Design review of a minibinder for the Spo0A C-terminal domain

The binder covers a surface made of a helix that mixes charged and aromatic side chains, and the loops beside it, which offer nonpolar patches and exposed backbone. This surface belongs to the C-terminal domain protein of sporulation initiation factor Spo0A from Ruminococcus. None of the binders here has been made or assayed, and all structures and binding effects are computed.

Target sequence: MKKISEEELYMDITRILTALCFKKKYTGYRYVRDAVRFAVQQEQCGGISKHIYPLIAKQNGISSAAVESGIRSAIHKAWKLSDSSTKQELFGVYGQPEQRTPSNSEFVYTIADKLACTGNINEFPKC

The starting design, a helical minibinder of 88 residues: QEEKERRKRLKKLLKKLRKRLKKAAKAASGGDATKRAQFLQLVALVDRAANSLRARHRLRFLLRNLDFKKHPELAELAEEFTKLVEEE

Backbone model:
Amino acid sequence: MKKISEEELYMDITRILTALCFKKKYTGYRYVRDAVRFAVQQEQCGGISKHIYPLIAKQNGISSAAVESGIRSAIHKAWKLSDSSTKQELFGVYGQPEQRTPSNSEFVYTIADKLACTGNINEFPKC
Amino acid sequence: QEEKERRKRLKKLLKKLRKRLKKAAKAASGGDATKRAQFLQLVALVDRAANSLRARHRLRFLLRNLDFKKHPELAELAEEFTKLVEEE
């Protein structure tokens, strides 16, 4: 089984976030990217708030609450812009008239799970 | 001690979910292939959810977004699962 390099992981996460209409200018963009990266690399750690938020907070010199808020804002903005077909492909929600905005944990762990299982997401459309 | 009890409740809930989802998938096979595929996708996640934090939250998102009006026992189990996982 092939190990994903950090560069390949970074590129795959960026491709997914672009497909979901994330903008690099969002303060929380880098936090979401790092959260997904940590979630791919962690299999048996506790939840996002106990382990991931503190790591990102330390790296950026801010509070865990600010990390949580930045991630939530970035997801909310991008979710409003992204199309239903991309949401359905990435999150597996078909036939619903509206896809509810995922929580930080739902978003981060869904994307991380797909990356850990496949390792390649070259077929997603650009936003 | 609380964590051991939560894990025990999670495993029991996942067993109940699996059973009801498989029953719903069988009931759908005569009519709605999309619904059958959705139920089978959920079964696959249930099989991983006891030991995968990523699978649990992926499952939580799907259960919050799918319509279980025709499956009231599933709706009840899905709500219970959602609350249990939210504590993580």
């Amino acid at each position: 089984m092939k190990k994903i390099s950090e560069e390949e992981l970074y590129m795959d996460i960026t491709r997914i976030l672009t497909a979901l209409c994330f903008k690099k200018k969002y303060t929380g963009y880098r936090y979401v990217r790092d959260a997904v990266r940590f979630a791919v690399q962690q299999e048996q750690c506790g939840g996002i708030s106990k382990h991931i938020y503190p790591l990102i907070a330390k790296q950026n010199g801010i509070s865990s609450a600010a990390v949580e808020s930045g991630i939530r804002s970035a997801i909310h903005k991008a979710w409003k812009l992204s199309d239903s077909s991309t949401k359905q492909e990435l999150f597996g929600v078909y036939g619903q008239p509206e896809q509810r905005t995922p929580s930080n944990s739902e978003f981060v762990y869904t994307i991380a799970d797909k990356l850990a299982c496949t390792g390649n997401i070259n077929e997603f459309p650009k936003c | 001690q609380e964590e051991k009890e939560r894990r025990k409740r999670l495993k029991k809930l996942l067993k109940k979910l699996r059973k009801r989802l498989k029953k719903a998938a069988k009931a759908a096979s005569g009519g709605d292939a999309t619904k059958r595929a959705q139920f089978l996708q959920l079964v696959a996640l249930v099989d991983r959810a006891a030991n995968s934090l990523r699978a649990r939250h992926r499952l939580r998102f799907l259960l919050r977004n799918l319509d279980f009006k025709k499956h009231p026992e599933l709706a009840e189990l899905a709500e219970e699962f959602t609350k249990l996982v939210e504590e993580e």

The binder's third helix supplies most of the starting contacts, with help from the second. Each step applies substitutions to the baseline, the best binder up to that point.

Step 1 combines R54M, R58Q, L62K and R64T, and predicted binding is far weaker. The model cannot place this variant reliably. In the baseline, the three arginines on the third helix form salt bridges with target E43, D113 and E106, while L62 rests against target G92 and V93. Removing so much charge pairing at once may be the cause, but no single substitution can be blamed.

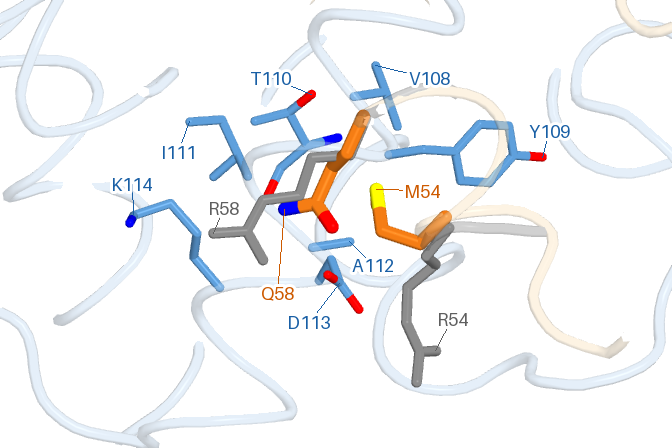
R54M and R58Q, overlaid on the earlier pose near target Y109, T110, D113 and K114, with old side chains gray, new ones orange and target residues blue. Only one of the repeated predictions is pictured each time, with dashes for its possible hydrogen bonds; the description keeps to bonds found in a majority of the models.

Step 2, with R54I, R60E, F61R and L62V, underperforms badly in silico and yields no dependable pose. Binder R60 pairs with target E106, so a glutamate there would face a like charge. F61R also puts a charge where a ring lies among target W79, F91, V93 and P102. Either could plausibly disrupt docking.

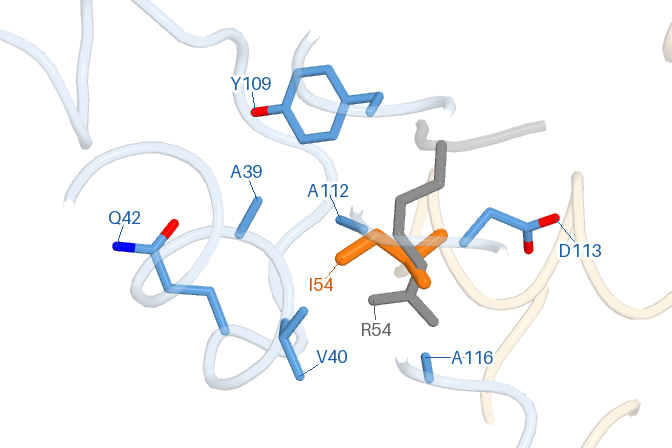
R54I near target A39, V40, Y109, A112 and D113.

Step 3 makes R54K, R58K, R64K and D67N, a set expected to reduce affinity sharply. The binding position is again uncertain. The lysines keep their positive charge but lack arginine's flat, multiply hydrogen-bonding tip, so charge alone appears insufficient at one or more of these sites. D67, in a binder loop, only grazes target Q96 beforehand.

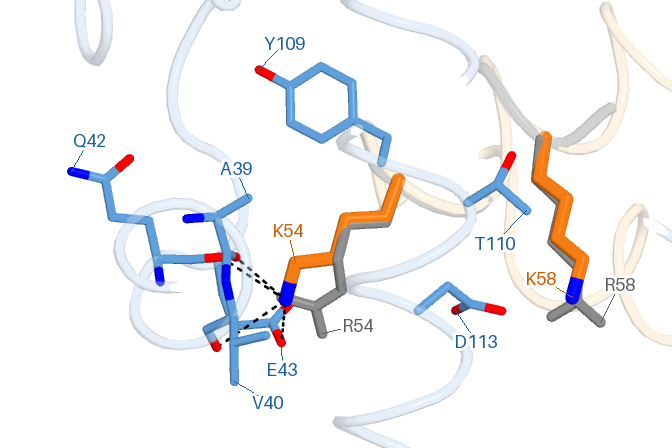
R54K and R58K near target E43, Y109, T110 and D113.

Step 4 is Q38Y alone, and predicted binding is much weaker. On the second helix, the glutamine's hydrogen bond to the backbone of target Y94 gives way to a ring lying against target V93 and Y94. Binder D32, T34 and K35 also reach Y94. Meanwhile, R54 loses its salt bridge to target D113, L62 leaves target G92, and N65 stops leaning on target R100. These mixed changes do not clearly explain so large a drop.

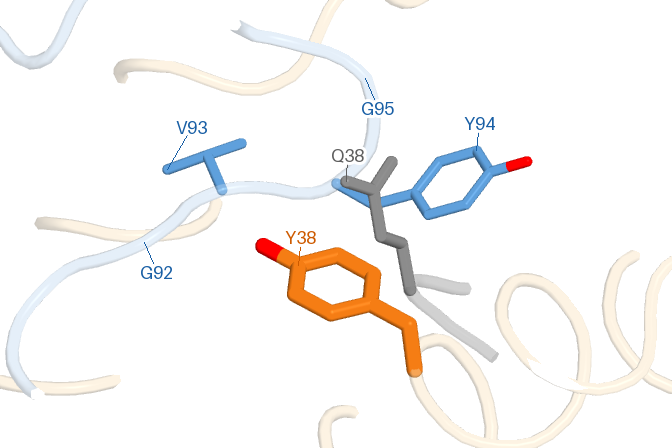
Q38Y beside target G92, V93, Y94 and G95.

In step 5, Q38G, Q41H, A55I and R60E together underperform by a wide margin in silico, with no reliable placement. Glycine removes the side chain that bonds to the backbone of target Y94, and R60E again reverses a charge facing target E106. Binder Q41 and A55 have only marginal contacts to lose. The repeated charge reversal is a suspect, though it is never tested alone.

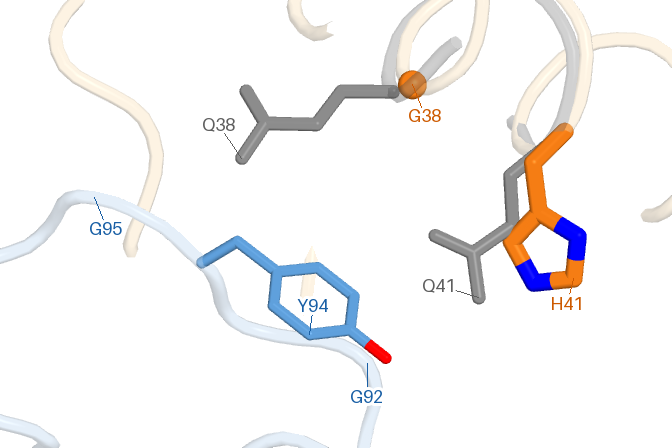
Q38G and Q41H, overlaid on the earlier pose near target G92, Y94 and G95.

Step 6 brings Q41T, L53M, R54E and R58M, which are expected to reduce affinity greatly. No trustworthy complex emerges. R54E places an acid where arginine paired with target E43 and D113, and R58M removes another partner of D113. Repulsion is a reasonable guess, although the change to L53, which rests on target Y109, may also matter.

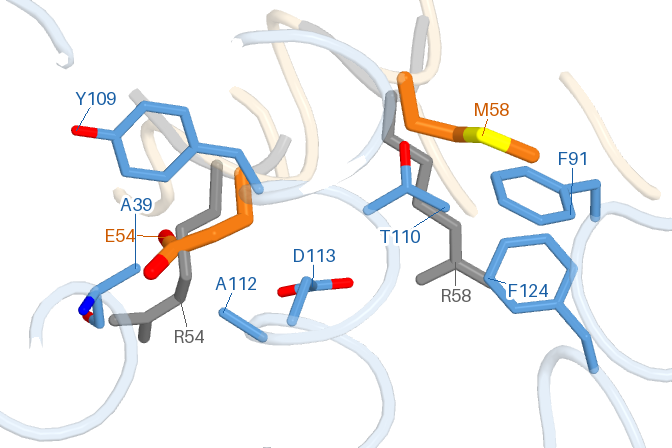
R54E and R58M near target Y109, T110, A112 and D113.

Step 7 combines L17I, Q38Y, H57G and F61Y, and it outperforms the baseline in silico. Y61 keeps most of the phenylalanine's neighbours, including target F91, V93 and P102, and adds a hydrogen bond to the backbone of target R100. Tyrosine seems suited to a nonpolar site edged by exposed backbone. G57 only skims the target helix where histidine lay against target S105 and Y109, and I17 is away from the interface.

Y38 and its neighbours gather around target Y94 as in step 4, and the R54 bridge to target D113 is again lost, as is the N65 bond to the backbone of target R100. Since Q38Y alone fares poorly, the gain presumably depends on its companions, though none is isolated. All four substitutions enter the baseline.

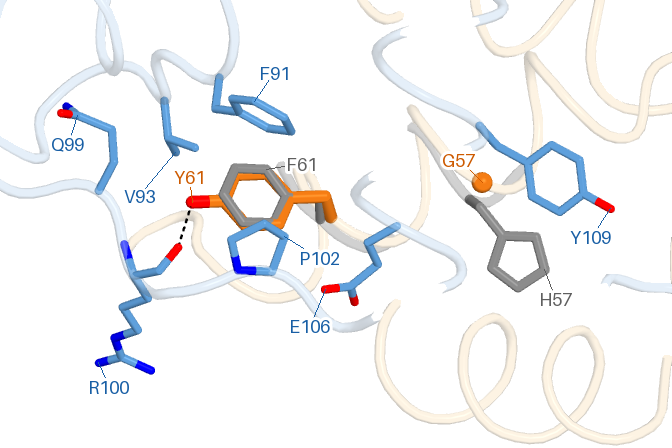
F61Y and H57G with target F91, V93, R100, P102, E106 and Y109.

Step 8 makes only R64K, and predicted binding is far weaker. The arginine's salt bridge with target E106 disappears, and the lysine lies against target R100 instead. Because the charge is unchanged, arginine's reach and geometry are probably what secure this pairing.

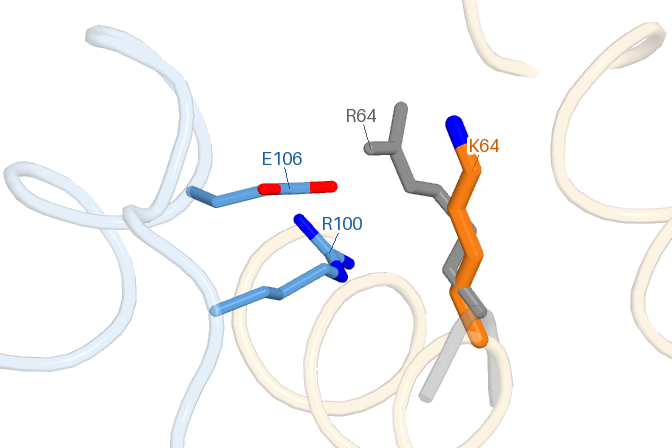
R64K with target R100 and E106.

With Y38V, R60N, Y61T and N65L, step 9 underperforms heavily in silico and has no settled pose. Small branched side chains replace the rings that cover target Y94 and the F91 patch. The R60 bridge to target E106 is removed too, along with the polar N65 side chain beside target R100. Lost aromatic coverage is a plausible part of the cost.

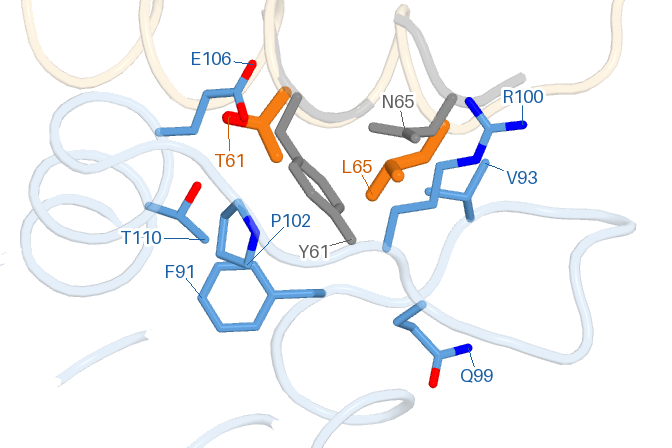
Y61T and N65L, overlaid on the earlier pose near target F91, V93, R100, P102 and E106.

Step 10 introduces T34Y, G57I, R64H and L66E and is expected to reduce affinity. Y34 still meets target Y94, and I57 adds contact with target E106 and Y109. However, H64 only brushes target R100 and makes no bridge to E106. E66 has no lasting contact, and binder N65 loses its hold on target V93, Q96 and R100. The added bulk apparently fails to offset these losses.

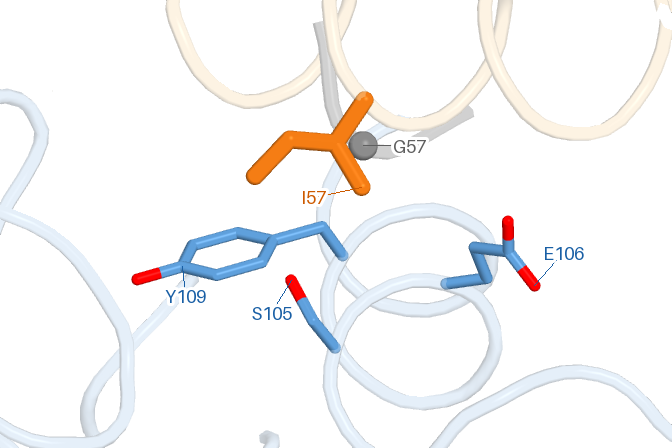
G57I near target S105, E106 and Y109.

Step 11 is D67Q, for which predicted binding is weaker. This loop residue trades a faint contact with target Q96 for an equally faint one with target G95. The contacts do not account for the decline.

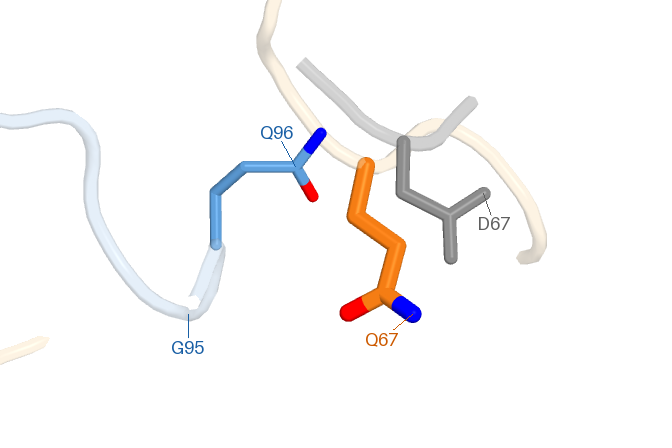
D67Q near target G95 and Q96.

L62G, in step 12, underperforms in silico. The leucine lightly touches target F91, G92 and V93, whereas glycine makes no lasting contact. Binder Y38, N65 and L66 gain contacts along the same target loop, yet these do not compensate. Glycine may leave a gap or loosen the third helix.

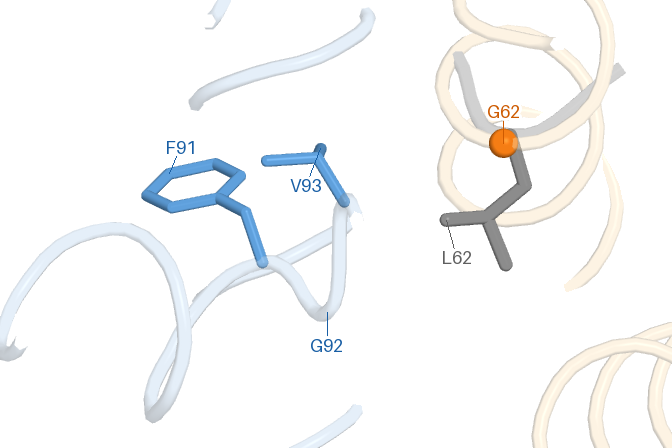
L62G beside target F91, G92 and V93.

Step 13 makes R48Q, which is expected to reduce affinity severely. The model no longer finds a convincing pose. R48 reaches from the second helix to form a salt bridge with target D113, a pairing that neutral glutamine cannot supply. As the only substitution, it points to that bridge as an anchor.

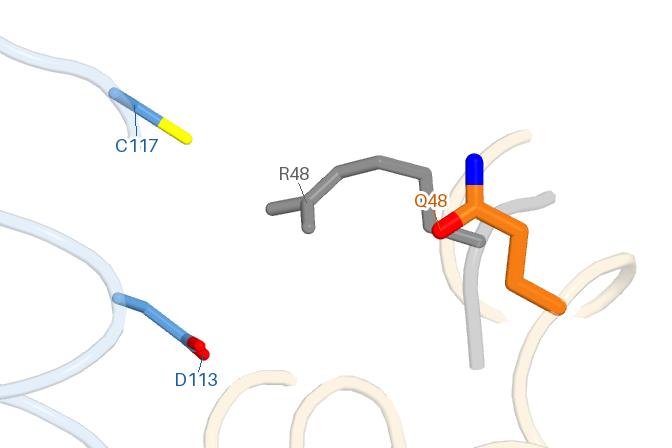
R48Q near target D113 and C117.

Step 14 makes R48Y, and predicted binding is much weaker, with the placement unresolved. Tyrosine offers bulk and a hydroxyl but no positive charge for target D113. Together with step 13, this suggests that neither polarity nor size can replace the salt bridge.

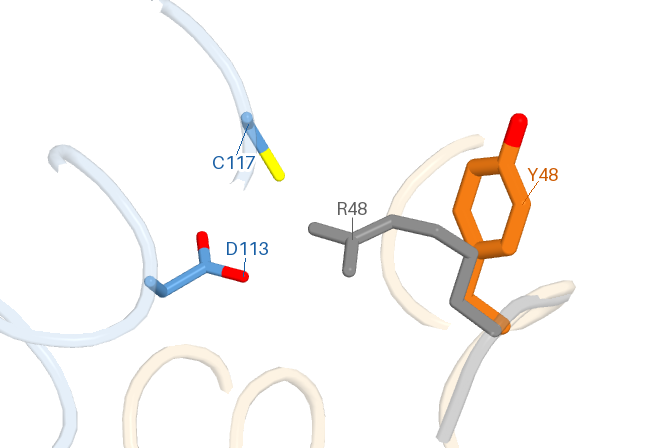
R48Y near target D113 and C117.

In step 15, V85T outperforms the baseline in silico. Neither valine nor threonine at this fourth-helix position keeps contact with the target. Elsewhere, binder R60 gains a hydrogen bond to target S105 and binder N65 moves off target V93. Any benefit seems indirect, and the contacts do not establish its cause. V85T is carried forward.

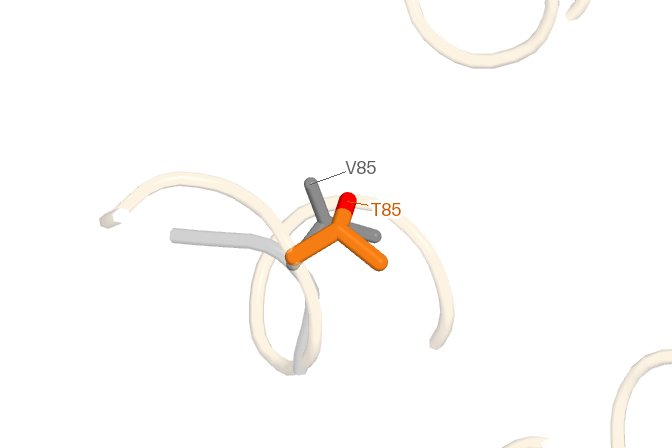
V85T, with no target residue close enough to be drawn.

Step 16 combines R54A, R58H and L62Q, and predicted binding is stronger. A54 gives up the salt bridge to target E43 and the bonds to the backbone of target A39 and V40, and sits against target Y109, A112 and D113. H58 swaps a salt bridge with D113 for a hydrogen bond, easing the like-charge encounter with target K114. Q62 turns a light touch into a hydrogen bond to the backbone of target G92, and binder R48 now also lies against target C117.

A closer fit with less crowding of positive charge may explain the gain, but the credit is shared. Arginine is evidently dispensable at 54 and 58 in this setting, so the earlier drops cannot simply be assigned to its removal. All three substitutions join the baseline.

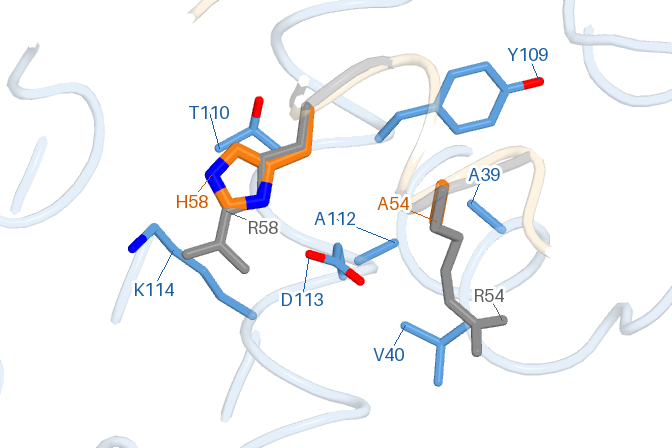
R54A and R58H with target Y109, T110, A112, D113 and K114.

Step 17, with Y38F, L53V, R64M and E88D, underperforms markedly in silico. F38 keeps its contacts with target V93 and Y94, while residue 53 shifts from target C45 to Y109. M64 cannot form the bridge to target E106. At the binder's end, D88 loses the backbone-mediated hydrogen bonds that E88 makes with target I48 and Y109. The missing bridge echoes step 8, though the terminal bonds may count as well.

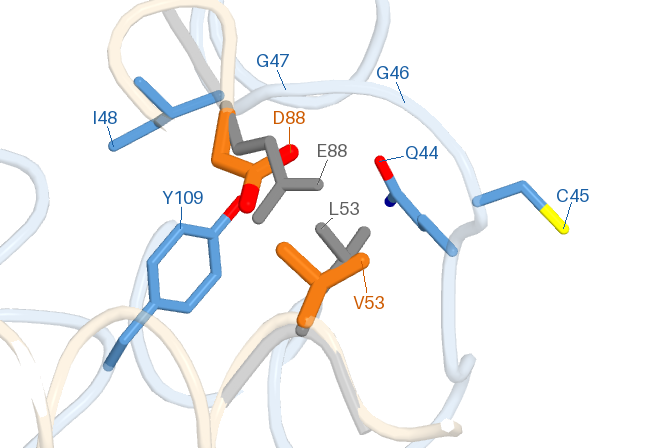
L53V and E88D near target C45, G47, I48 and Y109.

Step 18 applies A54V, A55K, R64M and N65I, which are expected to reduce affinity substantially. No credible pose is obtained. R64M again removes the partner of target E106. Valine may crowd the site that A54 fills against the target helix, K55 adds charge near target D113, and I65 replaces a polar residue beside target V93 and R100. These effects cannot be separated.

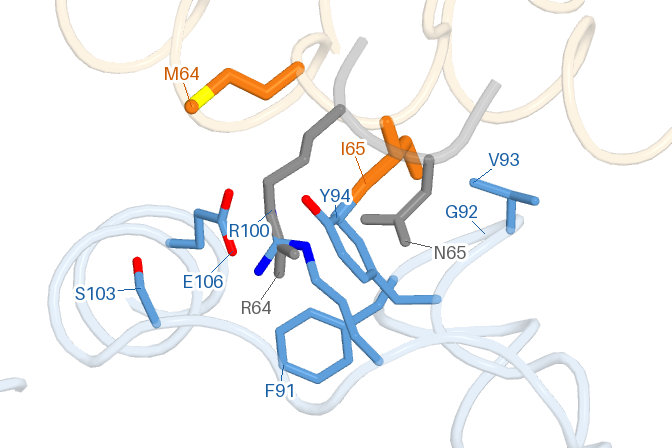
N65I and R64M near target V93, R100 and E106.

Step 19 makes A33D, K35L, E76R and K83R, and predicted binding is essentially unchanged. L35 lies against target Y94 just as the lysine does, suggesting that this contact needs only a hydrocarbon stretch. The other positions stay clear of the target. The baseline is retained.

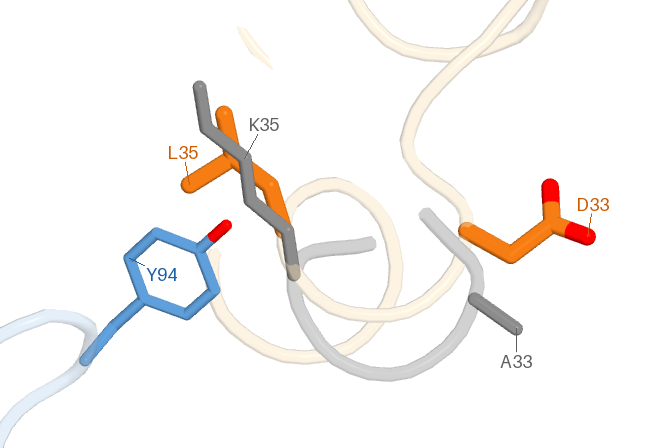
K35L and A33D near target Y94.

The best design overall comes from step 16 and carries L17I, Q38Y, R54A, H57G, R58H, F61Y, L62Q and V85T. It far outperforms the starting design in silico, and its interface is modelled with confidence.

Final sequence: QEEKERRKRLKKLLKKIRKRLKKAAKAASGGDATKRAYFLQLVALVDRAANSLAARGHLRYQLRNLDFKKHPELAELAEEFTKLTEEE

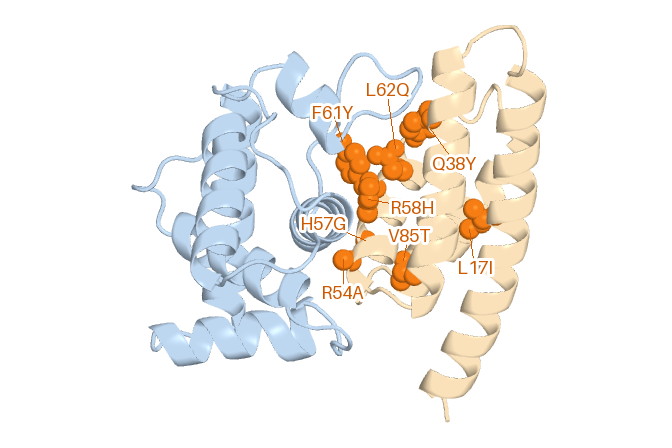
The whole final complex, with the target pale blue, the binder pale orange and the side chains that differ from the start as orange spheres.

The predictions favor a binder with arginines at 48 and 64, paired with target D113 and E106. These have the clearest support, since single substitutions at either site sharply weaken predicted binding, even with lysine at 64. They also favor an aromatic residue at 61, preferably a tyrosine that covers target F91, V93 and P102 and bonds to the backbone of target R100. Y38, with D32, T34 and K35, surrounds target Y94, although Q38Y is favored only in combination.

Along the third helix, the favored set is a small residue at 54, histidine at 58 beside target D113 and K114, and glutamine at 62 for the backbone of target G92, with the caveat that these are tested only together. Binder R60, N65, D67 and E88 are reasonable to keep. The predictions argue against uncharged residues at 48 and 64, glycine at 62 and, less directly, acids at 54 or 60 facing the target's acidic side chains.